Interviewer: Which two sequences do we start from?

Designer: The target is a transcriptional regulatory protein from Clostridiaceae, and the binder is a 74-residue minibinder.
Target: MSFMTTAKKLKAYRCLRGAKQEDIARLIGVSLNTYNFKENGKKSFTLNEAKIISDFFDTTIDELFFKRNGQL
Starting binder: MEGYSPEERKKILKKISIIKSKLVDEVLAIFLKLNEASNLAIEKGASDEIIAKLEKAKNFQRASLKELQKLPSQ

Interviewer: Where do they meet?

Designer: The binder's helix 1 does most of the work. Its F31 sits on the target's C15 and L16, L32 on K8, K11 and A12, and L28 on A12 and Y13. D25 forms a salt bridge with K9, though the target's acidic E63 is also close. From helix 2, R62 hydrogen-bonds to the backbone of L16 and Q69 bonds to Y13. Nobody has measured binding here: structures and rankings alike come from a structure prediction model.

Interviewer: The first candidate makes two changes in helix 1, K22F and N35H. K22 lies against the target's N69, and N35 only grazes C15. What happens?

Designer: It ranks higher than the starting design and becomes the template. F22 now rests on M1 and L72, and H35 makes fuller contact with C15. Binder E26 also gains a hydrogen bond to S2. Larger side chains probably cover more of the target at both positions, but the two changes arrive together, so neither earns sole credit.

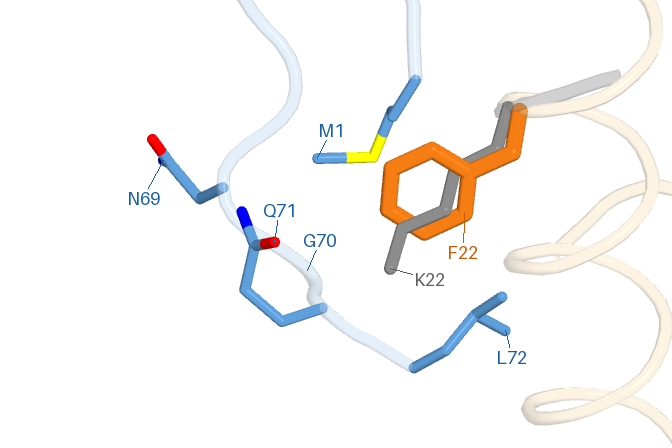
K22F beside target residues M1, N69, G70, Q71 and L72, with the old side chain gray, the new one orange and the target blue. The close-ups each come from a single predicted structure, whose polar contacts are dashed; only those that persist from model to model count as bonds in the text.

Interviewer: Next come I18T and L32T, both in helix 1. I18 touches the target's L72, and L32 covers K8, K11 and A12.

Designer: This pair is predicted to be strongly deleterious, so the template stays. T18 still reaches L72, but T32 keeps only a faint touch on A12. The likely reason is that threonine is smaller and more polar than leucine, leaving that patch poorly covered.

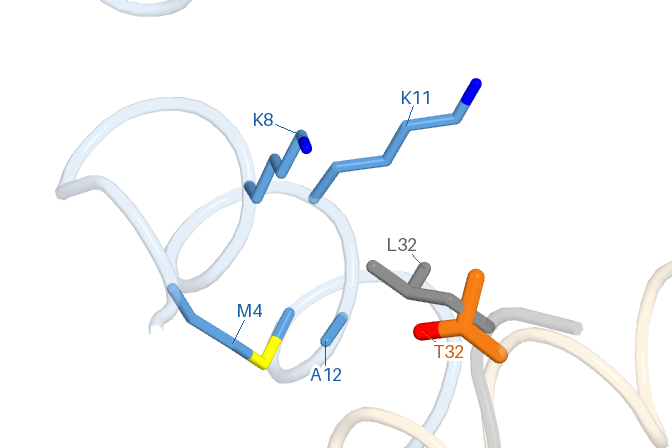
L32T beside target residues M4, K8, K11 and A12.

Interviewer: What about F22Y with Q69L? F22 lies on M1 and L72, while Q69, in helix 2, hydrogen-bonds to Y13.

Designer: Predicted to be neutral, and the template is kept. Y22 merely brushes S2, and L69 gives up the bond for light touches on Y13, D58 and T59. Elsewhere, S21 gains contact with K67 and L28 with K9, which may offset the losses. At least in this pairing, the Q69 bond looks dispensable.

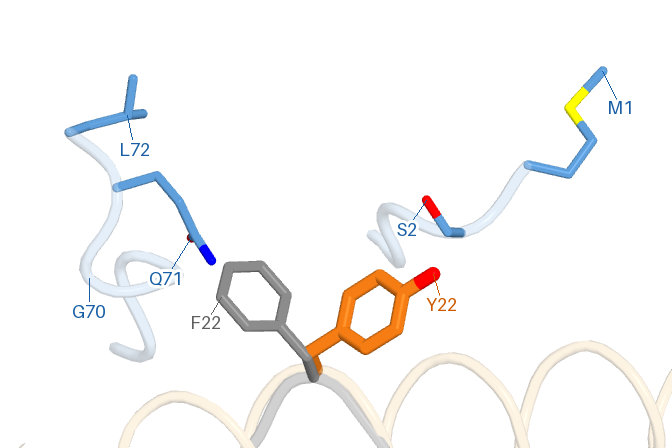
F22Y beside target residues M1, S2, G70, Q71 and L72.

Interviewer: Now V24K and H35M. V24 skims the target's Y13 and E63, and H35 sits on C15.

Designer: The candidate underperforms the template in silico, so it is dropped. K24 does form a salt bridge with E63, as opposite charges should, and M35 still covers C15. But F22 loses L72 and Q69 loses its bond to Y13. A new salt bridge evidently doesn't guarantee a better ranking, though the contacts can't say which change costs more.

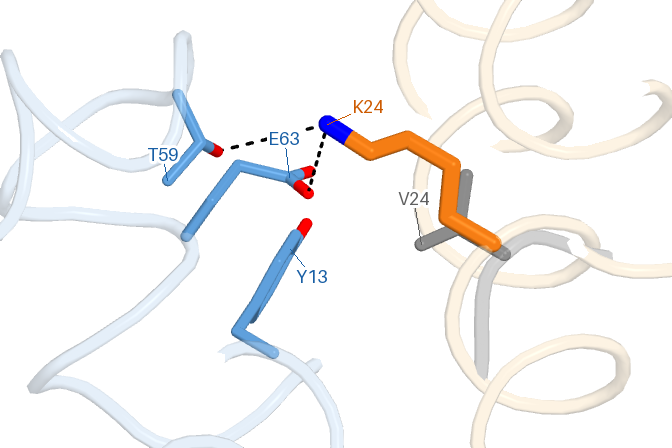
V24K beside target residues Y13, T59 and E63.

Interviewer: E26R and F31L come next. E26 hydrogen-bonds to S2, through both its side chain and its backbone, and F31 fills the space by C15 and L16.

Designer: It ranks far lower, and the template stands. The model can't settle on a reliable arrangement, so there are no new contacts to read. Leucine is nonpolar like phenylalanine but lacks the ring, which may matter beside C15 and L16. The arginine could equally be to blame.

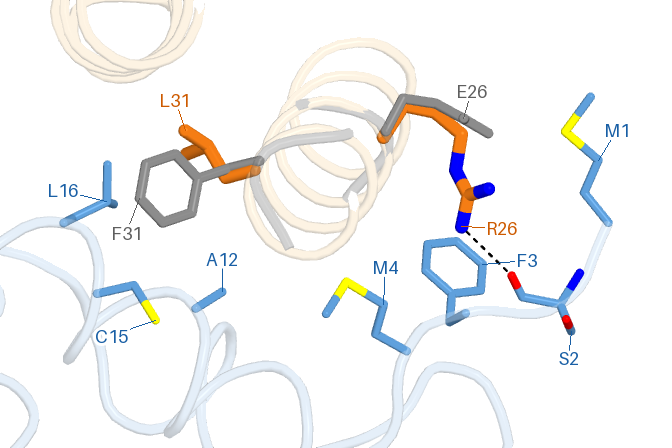
E26R and F31L beside target residues M1, S2, F3, M4, A12, C15 and L16.

Interviewer: Then two helix 2 changes, R62E and Q69R. R62 bonds to the backbone of L16 and lies against that residue; Q69 bonds to Y13.

Designer: The pair is inferior by the score, and the template remains. R69 looks productive: it keeps the bond to Y13, packs against it and adds one to the backbone of F57. E62 still touches L16 but loses the backbone bond. That loss plausibly outweighs the gains, since glutamate is shorter and carries the opposite charge.

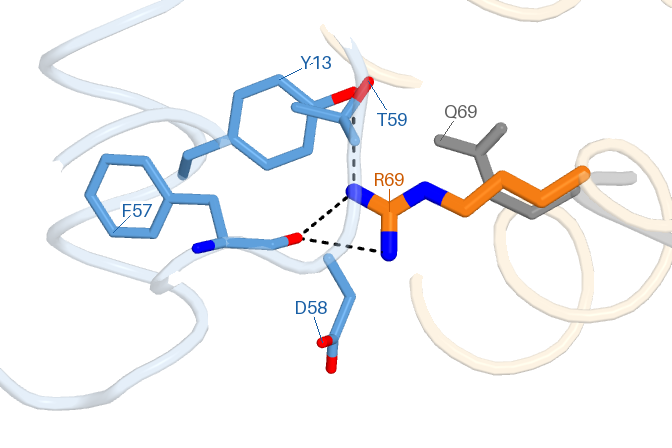
Q69R beside target residues Y13, F57, D58 and T59.

Interviewer: D25M and L28E swap character at neighboring contacts. D25 pairs with K9 and touches M4; L28 sits on A12 and Y13.

Designer: Far behind in the prediction, so the template is unchanged. No trustworthy interface emerges. The pair removes the negative charge facing K9 and puts one where a nonpolar side chain had been, and either could hurt.

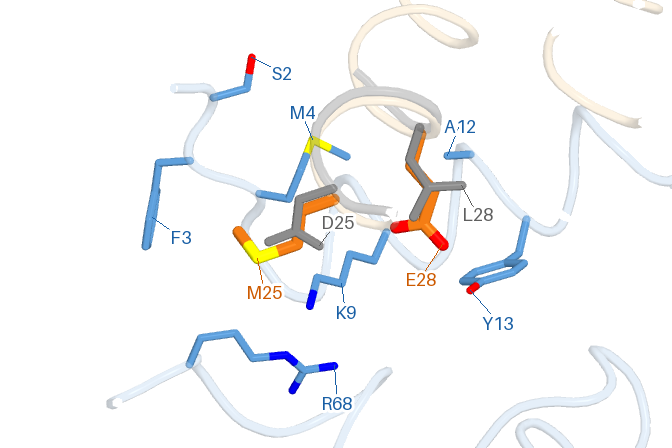
D25M and L28E, laid onto the earlier design's pose, beside target residues S2, F3, M4, K9, A12, Y13 and R68.

Interviewer: How does F31M with H35N do? F31 covers C15 and L16, and H35 covers C15.

Designer: It ranks far lower than the template, which is retained. Oddly, M31 and N35 keep the same target neighbors, and L28 even gains K9, while E26 loses its bond to S2. The contact list doesn't explain so large a drop. Both changes remove an aromatic ring, which is a possible cause.

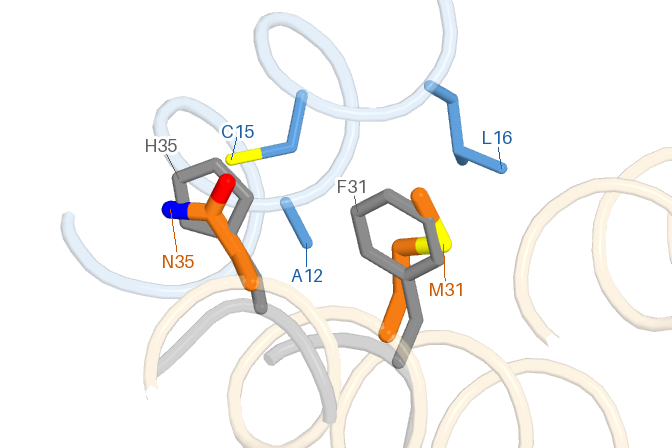
F31M and H35N beside target residues A12, C15 and L16.

Interviewer: E26Q and A29F work near the start of the target chain. E26 bonds to S2, and A29 skims S2 and M4.

Designer: The prediction puts it level with the template, which therefore stays. Q26 loses the S2 bonds and only grazes F3, F29 settles on M4, and Q69's bond to Y13 disappears. The larger nonpolar surface of F29 may compensate for what is lost.

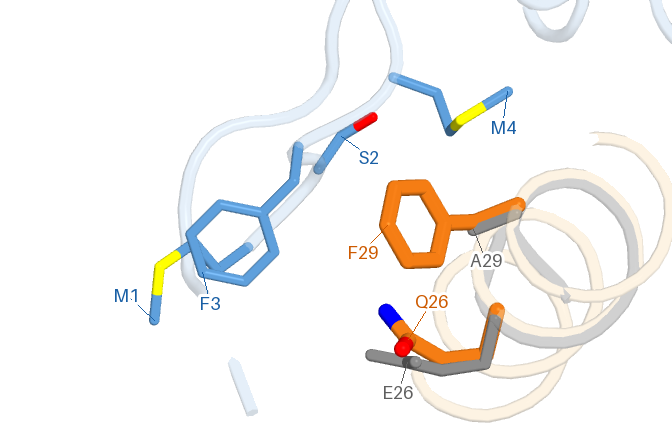
E26Q and A29F beside target residues M1, S2, F3 and M4.

Interviewer: L32D puts an acid near K8 and K11, where L32 also covers A12. H35L comes with it, next to C15.

Designer: Strongly deleterious, according to the prediction, and the template holds. The interface is no longer modelled with confidence. An acid near two lysines sounds attractive, yet L32T also fares badly, so this spot seems to need nonpolar bulk more than charge. H35L may contribute too.

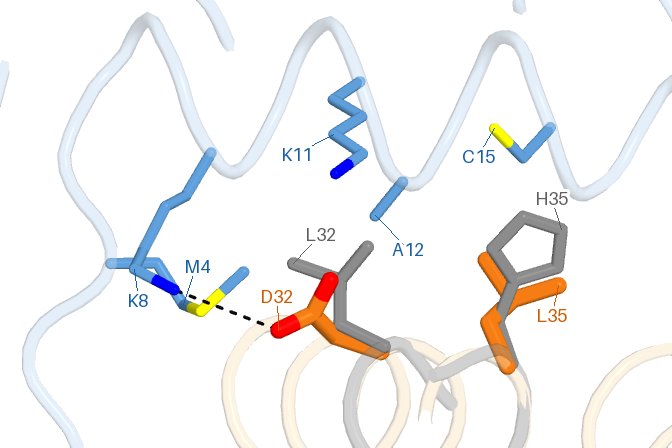
L32D and H35L beside target residues M4, K8, K11, A12 and C15.

Interviewer: E26D and L28V are both modest trims: E26 bonds to S2, and L28 lies on A12 and Y13.

Designer: Modest on paper, but the candidate falls far behind the template, which is kept. The complex can't be placed with confidence. Both new side chains are shorter, so each may reach its neighbors less well; the pairing hides which matters more.

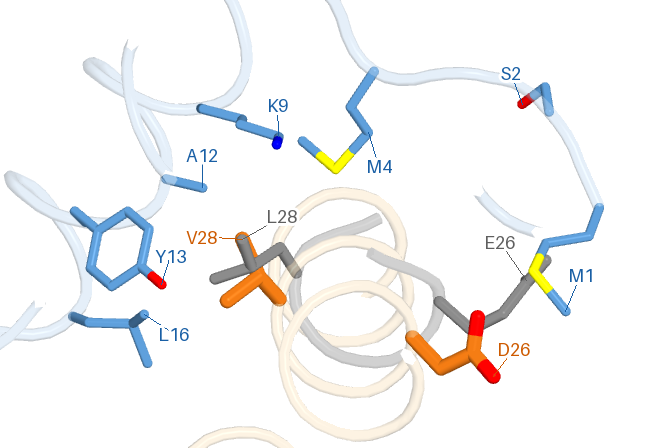
E26D and L28V beside target residues M1, S2, M4, K9, A12, Y13 and L16.

Interviewer: F22Y returns, now with F31Y. F22 touches M1 and L72; F31 touches C15 and L16.

Designer: It is far inferior by the score, and the template is unchanged. Y22 shifts to R68, while Y31 still sits on C15 and L16. Since F22Y with Q69L is neutral, suspicion falls on F31Y. It keeps the ring but adds a polar hydroxyl, which may suit this nonpolar contact poorly.

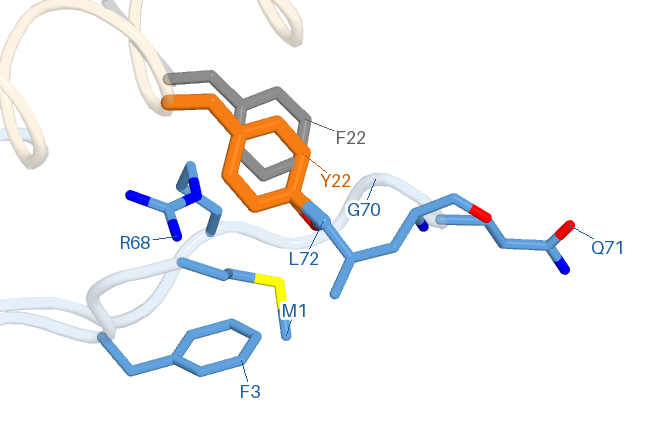
F22Y beside target residues M1, F3, R68, G70, Q71 and L72.

Interviewer: And F31M with R62L? Both original residues meet L16, one from each helix, and R62 also bonds to its backbone.

Designer: The template outperforms it by a wide margin and carries on. No dependable contacts remain to compare. Leucine can't make R62's hydrogen bond, and methionine lacks F31's ring, so both losses are reasonable suspects.

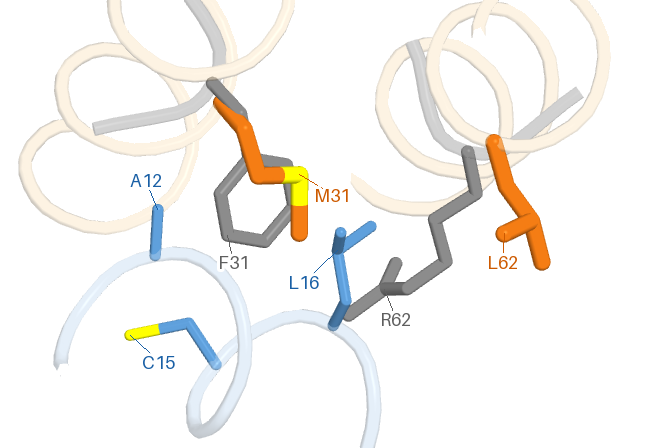
F31M and R62L beside target residues A12, C15 and L16.

Interviewer: D25I and L28F make both positions nonpolar. D25 pairs with K9, and L28 covers A12 and Y13.

Designer: It ranks far lower, leaving the template in place. Again the model finds no convincing fit. Isoleucine can't pair with K9, and phenylalanine may be too large for the space leucine occupies, but the two effects can't be separated.

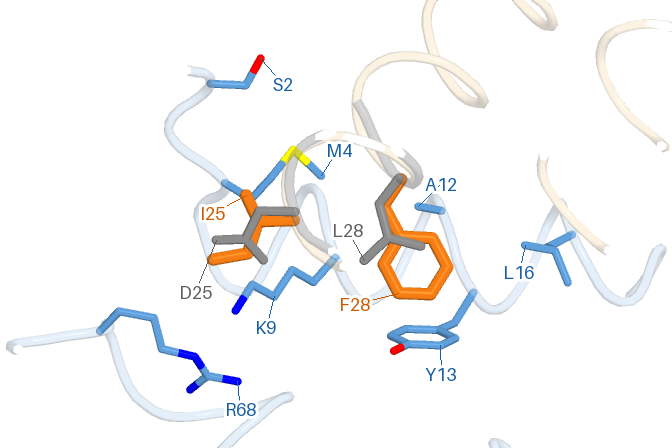
D25I and L28F, laid onto the earlier design's pose, beside target residues S2, M4, K9, A12, Y13, L16 and R68.

Interviewer: Next, E26L and E36D. E26 bonds to S2, whereas E36 has no steady contact with the target.

Designer: This one is superior by the score and becomes the template. L26 trades the S2 bonds for packing against F3, and D36 just brushes K11. A nonpolar side chain beside F3 is a plausible benefit, though E36D may share the credit.

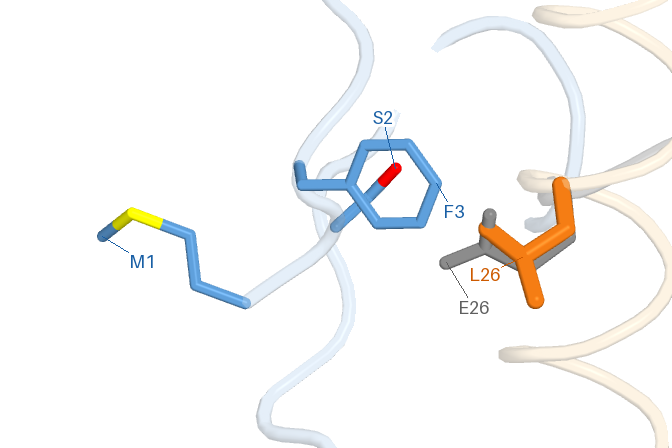
E26L beside target residues M1, S2 and F3.

Interviewer: From that template, V24I and L40K. V24 skims Y13 and E63, and L40 doesn't steadily touch the target.

Designer: It comes out ahead in the prediction and takes over as the template. I24 skims the same two residues, K40 still has no steady contact, and D25 gains S2. These small differences don't really explain the improvement.

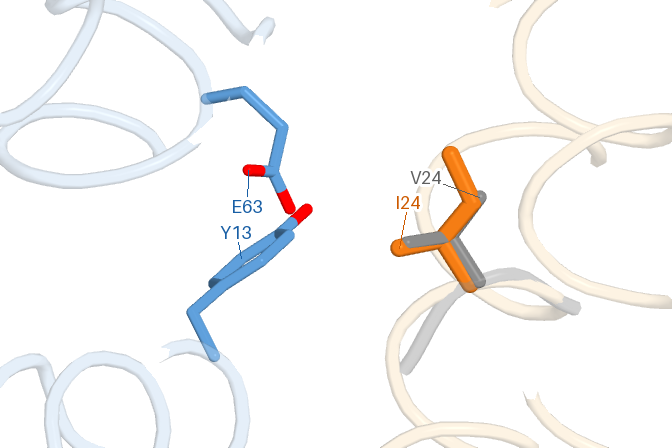
V24I beside target residues Y13 and E63.

Interviewer: R62L and L65V alter helix 2. R62 bonds to the backbone of L16 and lies on it, and L65 packs on Y13 and L16.

Designer: The pair underperforms in silico, so the template stays. L62 and V65 both still touch L16, but the backbone bond is gone, and so is the packing on Y13. Leucine's inability to hydrogen-bond and valine's smaller size fit those losses.

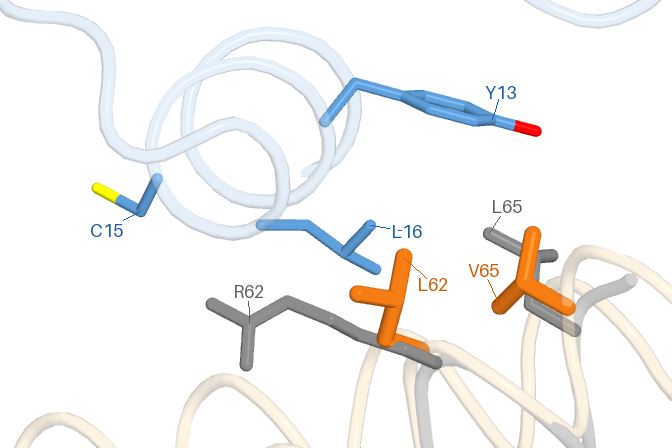
R62L and L65V beside target residues Y13, C15 and L16.

Interviewer: So which design is best overall?

Designer: The template carrying K22F, V24I, E26L, N35H, E36D and L40K, which ranks far higher than the starting design.
Final binder: MEGYSPEERKKILKKISIIKSFLIDLVLAIFLKLHDASNKAIEKGASDEIIAKLEKAKNFQRASLKELQKLPSQ

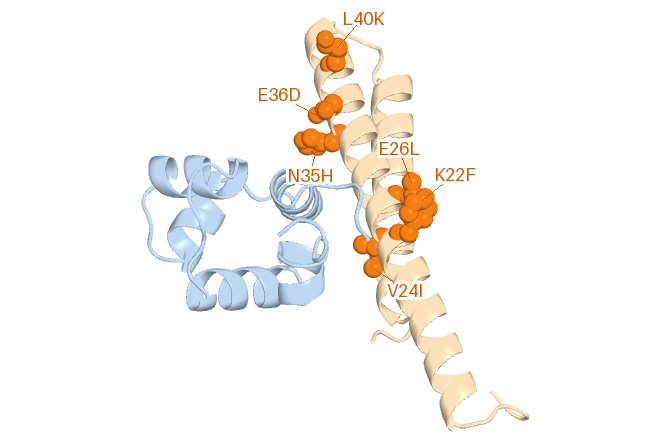
The whole final complex, target pale blue and binder pale orange, with side chains that differ from the start shown as orange spheres.

Interviewer: What does this target want from a binder?

Designer: The predictions favor a nonpolar strip along helix 1. L28 sits on M4, A12 and Y13, F31 on C15 and L16, and L32 on K8, K11 and A12. Every replacement tried at these three fares far worse, always alongside another change, so keep the leucines and the phenylalanine, and avoid polar or charged substitutes there.

Around that strip, keep D25, which pairs with K9 and, in the final model, also bonds to S2 and the F3 backbone. Both its replacements fail badly, but each comes with an L28 change. Nonpolar F22 and L26 suit F3, and H35 suits C15, though their benefits come from paired changes. At position 24, isoleucine appears in a better candidate and lysine in a worse one, despite its salt bridge.

On helix 2, keep R62 for its bond to the L16 backbone; all three candidates without it rank lower. L65 is probably worth keeping too. Q69 looks more negotiable. Above all, don't trade nonpolar coverage for a single attractive charge: the predictions don't reward it here.